# Reading an Antibody Interface, One Substitution at a Time

The target is a zinc ribbon domain-containing protein from Desulfobacterales.

Target sequence: MEINFECKKCGSIFSSDVGIIKINEQTFRPDFEKPIICPECGIRTIDEVFLTELGQSQMTEATMDI

Starting antibody Fv, heavy chain (HC) and light chain (LC), each numbered sequentially: VH: QVQLVQSGAEVKKPGSSVKVSCKASGGTLRLSIVSWVRQAPGQGLEWMGWIAFVGDKTNYAQKFQGRVIITADESSNTAYMELNSLKSEDTAVYYCAKKDFWALLIRDSEQLEDSHIWGQGTMVTVSS VL: DIVLTQTPLSLPVSLGDQASISCRSSQSLVDDDGDIELHWYLQKPGQSPKLLIYKVSNRISGVPDRFSGSGSGTDFTLKISRVEAEDLGVYFCSQEDEDFRSTFGAGTKLELK

This is the structural model for those sequences.
Amino acid sequence: MEINFECKKCGSIFSSDVGIIKINEQTFRPDFEKPIICPECGIRTIDEVFLTELGQSQMTEATMDI
Amino acid sequence: QVQLVQSGAEVKKPGSSVKVSCKASGGTLRLSIVSWVRQAPGQGLEWMGWIAFVGDKTNYAQKFQGRVIITADESSNTAYMELNSLKSEDTAVYYCAKKDFWALLIRDSEQLEDSHIWGQGTMVTVSS
Amino acid sequence: DIVLTQTPLSLPVSLGDQASISCRSSQSLVDDDGDIELHWYLQKPGQSPKLLIYKVSNRISGVPDRFSGSGSGTDFTLKISRVEAEDLGVYFCSQEDEDFRSTFGAGTKLELK
């Protein structure tokens, strides 16, 4: 699943294929199958990105298509 | 756009039970927490409990522990709230509300309504 | 359980007035991360509540800038700089703890004089 993010470190707006999206049952945090990859900074954790407005729409739709 | 649609109004006798459904469209509840909140006529809002669809984990308000059962059916994208041993004081509008877990990835100043949406409410009337 | 006390319970206004609504909690709402899960909802007549202000002061997208939230610790305020007809209804504050358990204030009815 491709999701649009903003990198907290460099501010780049990018899309990344995160694969299957799950929720960790203990922490209730998103758990992506594939790493988030900022084109400038490399691998980012979920604490190192924001969802853009487009990313939020994609997250809403992602689970309709899985 | 995400929408929560609840089952229709119910009239119940004291001592009976009610089960209200809450179906999502335009998005899934799989990545969400669903809360149930009620509002007696002319009164404020009262939280009853929540379910996380992942793992079917529940948490109930102390007042309703033992009387409320909140369940989820991921395949139908529907949450349910069952309230047992109904009394006249249980007459209220019952709301479901969702919160998406990915909202934590959105700046606080950029939060959207779609991640924090309520159903239309279900009136439950308990009378003899 | 955390008790949220709203004042006033009824706030009669004229259109164009400034309105101010208080929410006071029975204990500090600052969590271990320094976040405050204090939110404001508007319930218009015949409608379900809608989230208006997130985490004390953050307007939900589309909420006019005449709405502002402030506060810290136990004392929180919602202000409307110039009341419009679409702002009429019942305002609730809410808090959510780290286990996602919630409580609500009793509500403040914003109504025309």
């Amino acid at each position: 699943m491709e999701i649009n993010f903003e990198c907290k470190k460099c501010g780049s707006i990018f899309s990344s294929d995160v694969g299957i999206i799950k929720i960790n049952e203990q922490t209730f945090r998103p758990d992506f199958e594939k790493p988030i990859i900022c084109p400038e900074c490399g691998i980012r954790t979920i604490d190192e990105v924001f969802l853009t407005e487009l990313g939020q729409s994609q997250m809403t739709e992602a689970t309709m298509d899985i | 756009q995400v929408q929560l649609v609840q089952s229709g109004a119910e009239v119940k006798k004291p001592g009976s039970s009610v089960k209200v459904s809450c179906k999502a469209s335009g998005g899934t509840l799989r990545l969400s927490i669903v809360s149930w909140v009620r509002q007696a006529p002319g009164q404020g809002l009262e939280w009853m409990g929540w379910i996380a669809f992942v793992g079917d984990k529940t948490n109930y308000a102390q007042k309703f522990q033992g009387r409320v059962i909140i369940t989820a059916d991921e395949s139908s994208n529907t949450a349910y709230m069952e309230l047992n041993s109904l009394k006249s004081e249980d007459t209220a509008v019952y709301y479901c509300a969702k919160k998406d877990f990915w909202a934590l990835l959105i700046r606080d100043s950029e939060q959207l309504e779609d991640s924090h949406i309520w159903g239309q409410g279900t009136m439950v009337t308990v009378s003899s | 359980d955390i008790v949220l006390t709203q004042t006033p319970l009824s706030l009669p206004v004229s259109l164009g007035d400034q309105a101010s609504i208080s929410c006071r909690s029975s204990q500090s709402l600052v969590d271990d991360d320094g976040d405050i899960e204090l939110h404001w909802y508007l319930q218009k007549p015949g409608q379900s509540p809608k989230l208006l202000i997130y985490k004390v002061s953050n307007r939900i997208s589309g909420v006019p800038d005449r709405f502002s939230g402030s506060g810290s610790g136990t004392d929180f305020t919602l202000k409307i700089s110039r009341v419009e007809a679409e702002d009429l209804g019942v305002y609730f504050c809410s808090q959510e703890d780290e286990d996602f358990r919630s409580t609500f204030g009793a509500g403040t009815k914003l109504e025309l004089k």

Every structure and outcome here is a prediction computed from a modelled interface, not a measurement.

## HC G55→F

Q: Glycine 55 sits in CDR-H2 of HC. What happens when a mutant carries phenylalanine there?

A: The substitution is computed to be favorable, and the mutant becomes the baseline. G55 only grazes target E25, whereas F55 packs against target I23, E25 and F28. A likely reason is that a large aromatic ring fills hydrophobic space that glycine, with no side chain, leaves empty. The whole pose also shifts: HC I33 now reaches target F28 and HC K57 hydrogen-bonds to the backbone of target E25, while HC V54 lets go of target I23. The new ring may therefore not account for all of the gain.

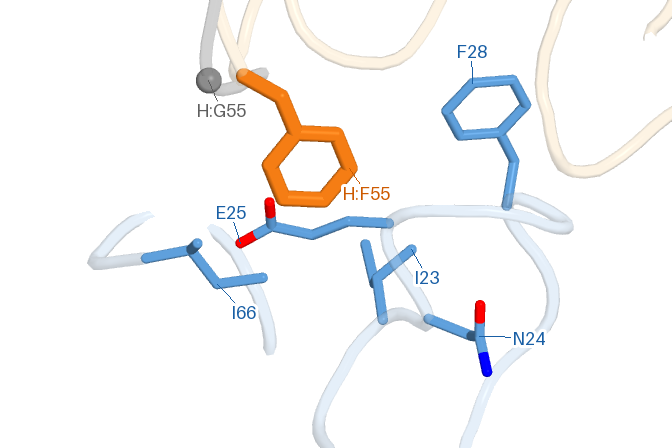
HC G55→F, with the old side chain in gray, the new one in orange and target residues I23, N24, E25, F28 and I66 in blue; the old binder is laid onto the new pose. Each close-up shows one of several predicted models, with close polar atoms joined by dashes; the text goes by what most predictions agree on, which may be fewer bonds.

## HC W102→Y + HC I106→Q

Q: Both residues lie in CDR-H3. How does the mutant fare with tyrosine at 102 and glutamine at 106?

A: It is a predicted loss, so the baseline stays. W102 packs on target I23, L51, Q56 and M59 and hydrogen-bonds to target T60; Y102 keeps only L51 and M59. At 106, packing on target Q56 gives way to a hydrogen bond with the same residue. The smaller tyrosine probably covers less of the hydrophobic surface, but the pair was changed together, so the blame can't be divided.

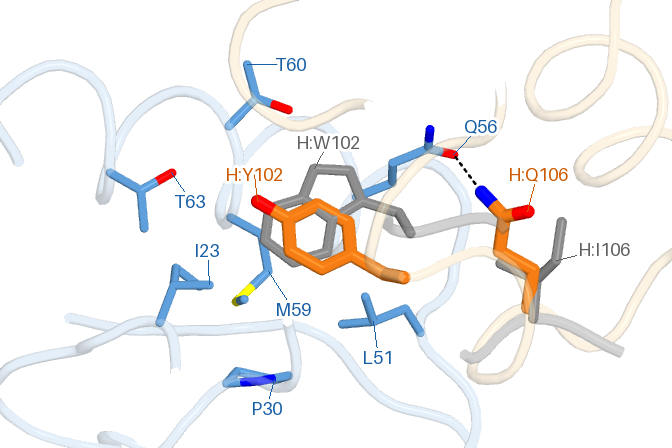
HC W102→Y and HC I106→Q, shown with target residues I23, P30, L51, Q56, M59, T60 and T63.

## HC F101→M + LC F100→L

Q: One phenylalanine is in CDR-H3, the other in CDR-L3. What if they become methionine and leucine?

A: This mutant is computed to be strongly unfavorable, and the baseline is kept. M101 holds target F28 but loses I23; L100 holds F28 but loses T27. Both substitutions remove an aromatic ring beside target F28, which may weaken the packing there. HC W102 also moves, giving up target L51, Q56 and its bond to T60 for contacts around F28 and P30. Which substitution costs more remains open.

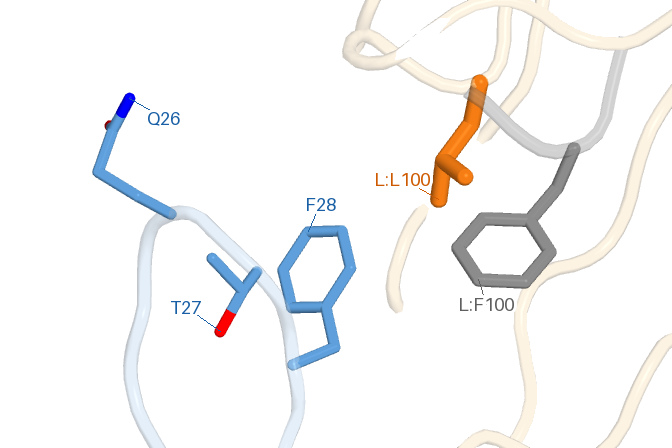
LC F100→L beside target residues Q26, T27 and F28.

## HC R30→K + HC L104→Q

Q: Position 30 is in CDR-H1 and position 104 in CDR-H3. What do lysine and glutamine do there?

A: Together they bring a predicted gain, and this mutant is the new baseline. R30 hydrogen-bonds to the backbone of target T63, M64 and I66; K30 retains the bonds to M64 and I66, and still packs on M64. L104 merely packs on target F28, while Q104 hydrogen-bonds to the backbone of T27 and F28. A polar side chain can make such bonds where leucine's cannot, which may help, though the two substitutions are not separated.

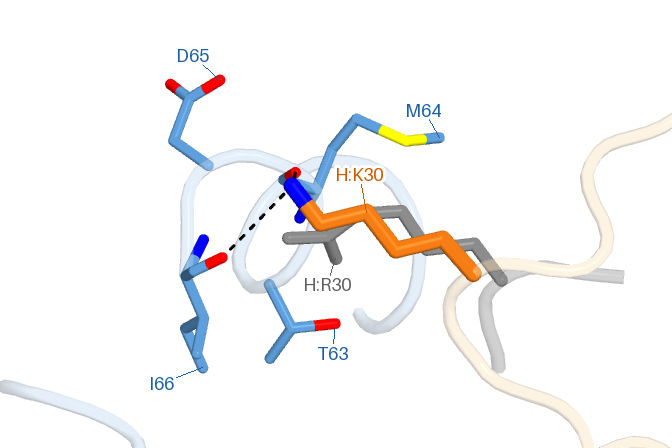
HC R30→K, with target residues T63, M64, D65 and I66.

## LC D33→Y

Q: Aspartate 33 belongs to CDR-L1. Is tyrosine a better neighbor for the target?

A: On its own, the substitution is computed to be unfavorable, and the baseline holds. D33 has no steady contact with the target, and Y33 adds only a glancing touch on target R29 and D47. Elsewhere, HC L31 loses target T63 and HC I106 loses target L51. Those lost contacts may matter, but nothing at position 33 itself clearly explains the result.

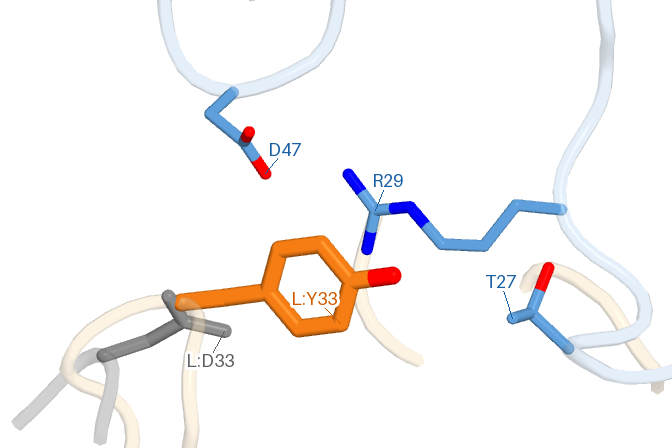
LC D33→Y near target residues T27, R29 and D47.

## HC L105→Y

Q: Leucine 105 is in CDR-H3. What does a tyrosine change?

A: The prediction is neutral, with no meaningful shift either way, and the baseline is unchanged. Both side chains pack on target P30, I46 and L51, and the backbone of residue 105 stays paired with that of L51. Y105 adds a hydrogen bond with target R29. Meanwhile HC W102 gives up target T60 and T63 for L51, and HC L31 loses T63, so the local gain is plausibly offset by losses nearby.

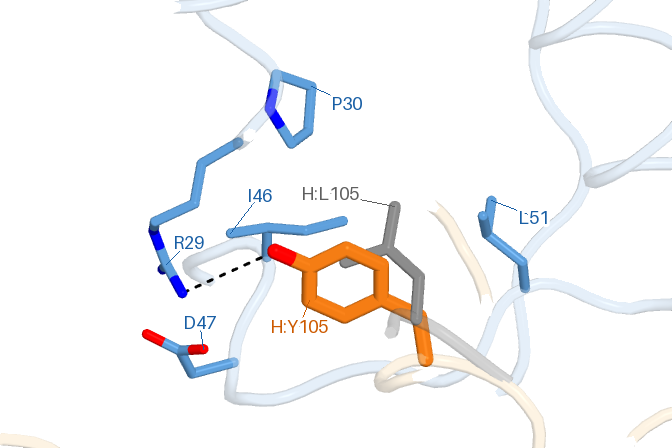
HC L105→Y among target residues R29, P30, I46, D47 and L51.

## HC F55→K + HC W102→N

Q: The first residue is in CDR-H2, the second in CDR-H3. How does the mutant do with lysine and asparagine?

A: A large predicted loss follows, and the baseline remains. F55 packs on target I23, E25 and F28, and W102 on I23, R29, P30, M59, T60 and T63. With both replaced, the model no longer places the binder reliably, so there are no new contacts to read. Swapping two large aromatics for polar side chains probably strips away much of the hydrophobic packing, though either substitution could be the main cause.

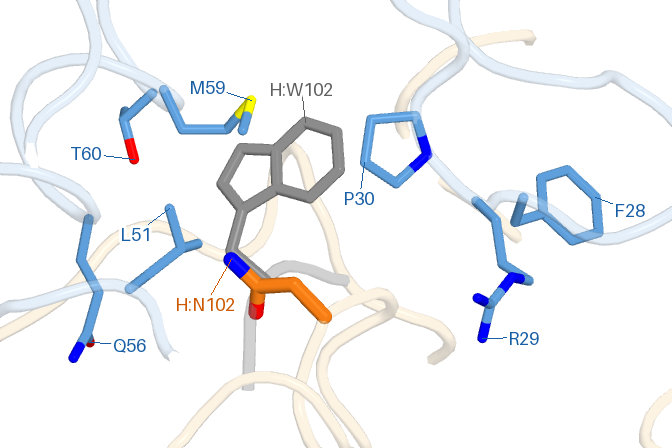
HC W102→N, with target residues F28, R29, P30, L51, Q56, M59 and T60.

## HC K30→G + HC Q104→T

Q: These positions, in CDR-H1 and CDR-H3, now receive glycine and threonine. What follows?

A: The pair is computed to be highly unfavorable, so the baseline survives. K30's hydrogen bonds to the backbone of target M64 and I66 vanish, as do Q104's to the backbone of T27 and F28. Neither replacement makes steady contact with the target. Glycine has no side chain and threonine's is shorter than glutamine's, which likely leaves both out of reach. The cost of each alone is unknown.

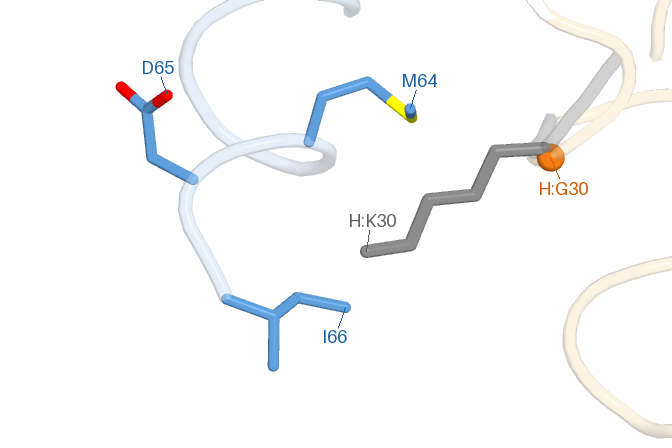
HC K30→G at target residues M64, D65 and I66.

## HC F101→I + HC L105→F

Q: Both substitutions fall in CDR-H3. Does isoleucine at 101 work alongside phenylalanine at 105?

A: Yes: the model shows a predicted gain, and this mutant takes over as the baseline. I101 keeps target I23 but gives up F28. F105 still packs on target P30, I46 and L51, adds R29, and preserves the backbone pairing with L51. The larger phenylalanine may cover this hydrophobic patch more fully, but the credit belongs to the pair. Some contacts are lost, including one hydrogen bond each from HC K30 and HC Q104.

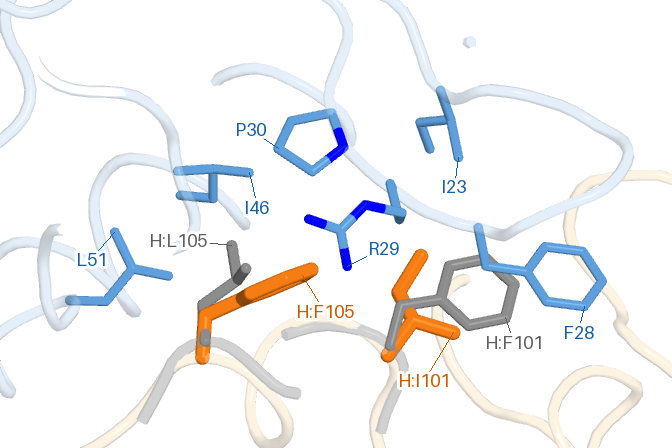
HC L105→F and HC F101→I, with target residues I23, F28, R29, P30, I46 and L51.

## HC I106→L + LC D33→Y

Q: What if CDR-H3 gets leucine at 106 while CDR-L1 gets tyrosine at 33?

A: The outcome is predicted to be level with the baseline, which stays. I106 packs on target Q56; L106 does too and adds L51. D33 sits near target D47, a like charge, while Y33 packs on R29 instead. Isoleucine and leucine are close in size and greasiness, which may be why so little changes at 106. The added contacts bring no visible benefit.

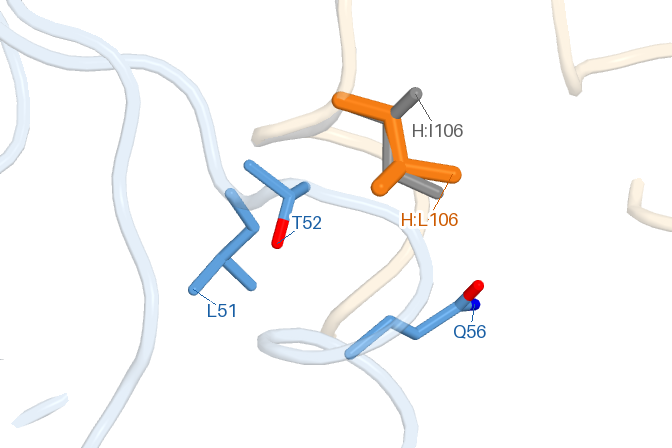
HC I106→L beside target residues L51, T52 and Q56.

## HC W102→F + LC D33→Y

Q: Can phenylalanine stand in for the CDR-H3 tryptophan, with tyrosine at LC 33?

A: The mutant is computed to be unfavorable, and the baseline keeps its place. W102 packs on target I23, P30, M59 and T63 and hydrogen-bonds to T63. F102 retains the first three but loses T63 altogether, perhaps because its side chain is smaller and cannot hydrogen-bond. Y33 packs on target R29 and D47, which does not rescue the pair.

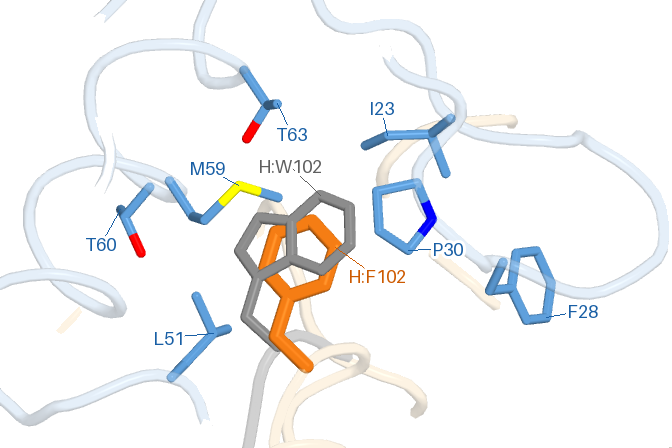
HC W102→F, with target residues I23, F28, P30, L51, M59, T60 and T63.

## HC S115→G

Q: Serine 115 lies late in CDR-H3. Does trimming it to glycine matter?

A: Barely: the prediction is neutral, and the baseline carries on. S115 only brushes target Q56, and G115 has no steady contact. With so little touching the target beforehand, there is probably little to lose.

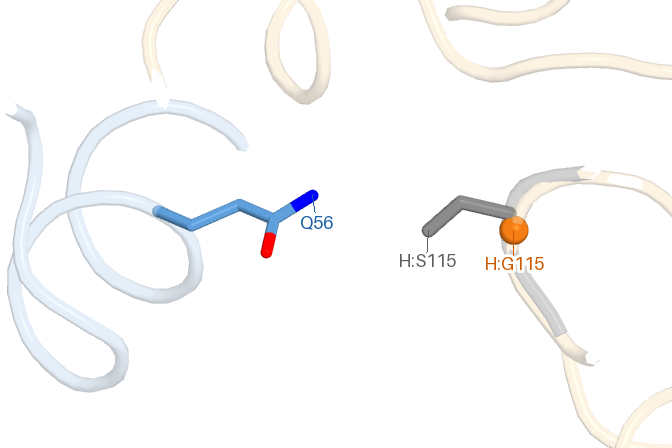
HC S115→G near target residue Q56.

## HC Q111→L + LC D33→Y

Q: What comes of leucine at 111 in CDR-H3, paired with tyrosine at 33 in CDR-L1?

A: No real change is predicted, and the baseline is retained. Q111 has no steady contact, while L111 packs on target E53. Y33 replaces a like-charge neighbor of target D47 with packing on R29 and D47. However, LC D35 now comes close to D47, and that repulsion may offset the new contacts.

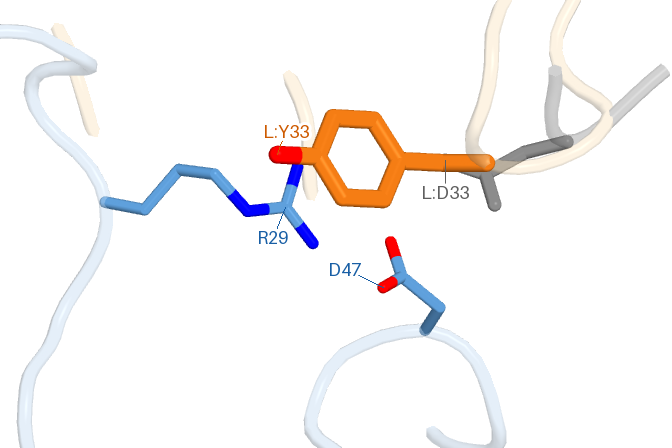
LC D33→Y, with target residues R29 and D47.

## HC W102→F + HC I106→L

Q: How do these two CDR-H3 substitutions behave together?

A: They give a large predicted loss, leaving the baseline in place. F102 again loses the packing on and hydrogen bond with target T63, while L106 keeps Q56 and gains L51. HC L31 also drops target M64. The missing T63 contacts probably contribute, but the contacts don't show why the loss is so large.

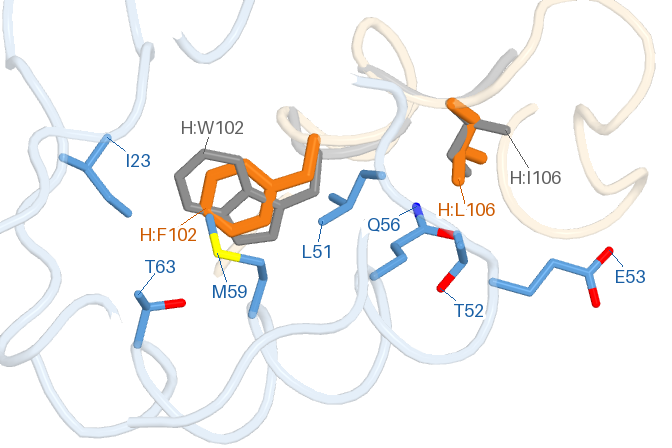
HC W102→F and HC I106→L, with target residues I23, L51, T52, E53, Q56, M59 and T63.

## HC W102→F

Q: And phenylalanine at 102 with nothing else changed?

A: Alone, it is still a predicted loss, and the baseline stands. F102 packs on target I23 and M59 but loses P30 and T63, including the hydrogen bond, and HC L31 again drops M64. This isolates the cost of the substitution: the larger tryptophan, which can also hydrogen-bond, appears to suit this site better.

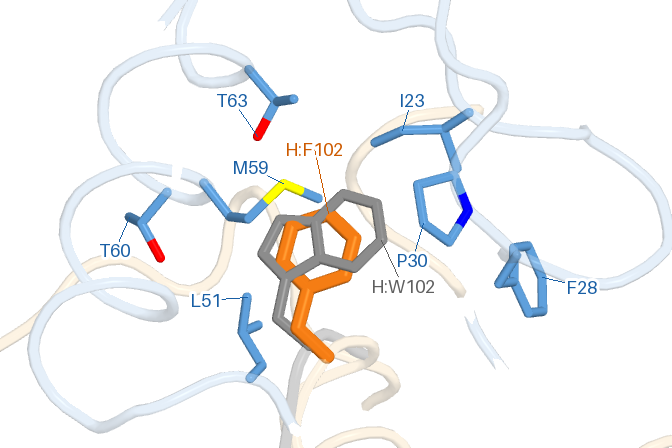
HC W102→F among target residues I23, F28, P30, L51, M59, T60 and T63.

## The overall best design

The best design is the mutant that introduced HC F101→I + L105→F. It also carries HC G55→F, R30→K and L104→Q, and is computed to be far more favorable than the start.

Final sequence: VH: QVQLVQSGAEVKKPGSSVKVSCKASGGTLKLSIVSWVRQAPGQGLEWMGWIAFVFDKTNYAQKFQGRVIITADESSNTAYMELNSLKSEDTAVYYCAKKDIWAQFIRDSEQLEDSHIWGQGTMVTVSS VL: DIVLTQTPLSLPVSLGDQASISCRSSQSLVDDDGDIELHWYLQKPGQSPKLLIYKVSNRISGVPDRFSGSGSGTDFTLKISRVEAEDLGVYFCSQEDEDFRSTFGAGTKLELK

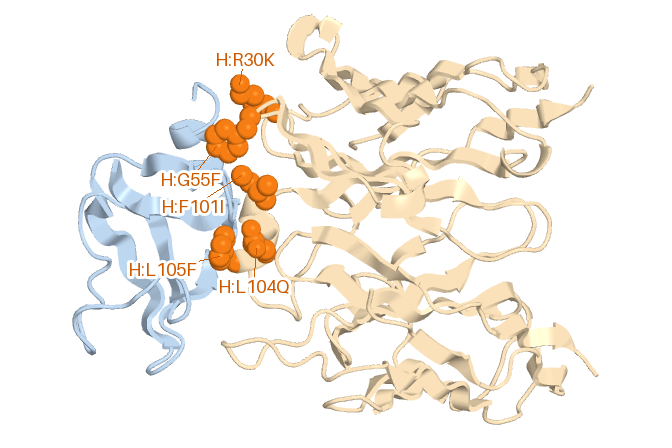
The whole final complex, target pale blue and binder pale orange, with side chains that differ from the start as orange spheres.

## What this target wants from a binder

The predictions favor large hydrophobic side chains over the target's greasy surface. HC 102 is the clearest case: tryptophan spans target I23, P30, M59 and T63, and every replacement tried, alone or in company, is a predicted loss. At HC 55, phenylalanine suits target I23 and F28 better than glycine; lysine appears only in a failed pair. At HC 105, leucine and tyrosine look equivalent over target P30, I46 and L51, while phenylalanine gains only alongside I101.

Near the target's end, HC 30 seems to want a long, positively charged side chain that can bond to the backbone of M64 and I66. HC 104 seems to want a polar one that reaches the backbone of F28. Both lessons rest on paired substitutions, so they stay tentative.

HC 106 tolerates leucine, and HC 115 tolerates glycine. LC D33 sits uneasily near target D47, yet tyrosine brings no predicted gain in any mutant. HC R107, which forms a salt bridge with target E6, is never varied; keeping it is a cautious choice, not a tested one.

What to avoid, then, is shrinking W102, putting small side chains at HC 30 and 104 together, or trimming the aromatics at HC 101 and LC 100 together.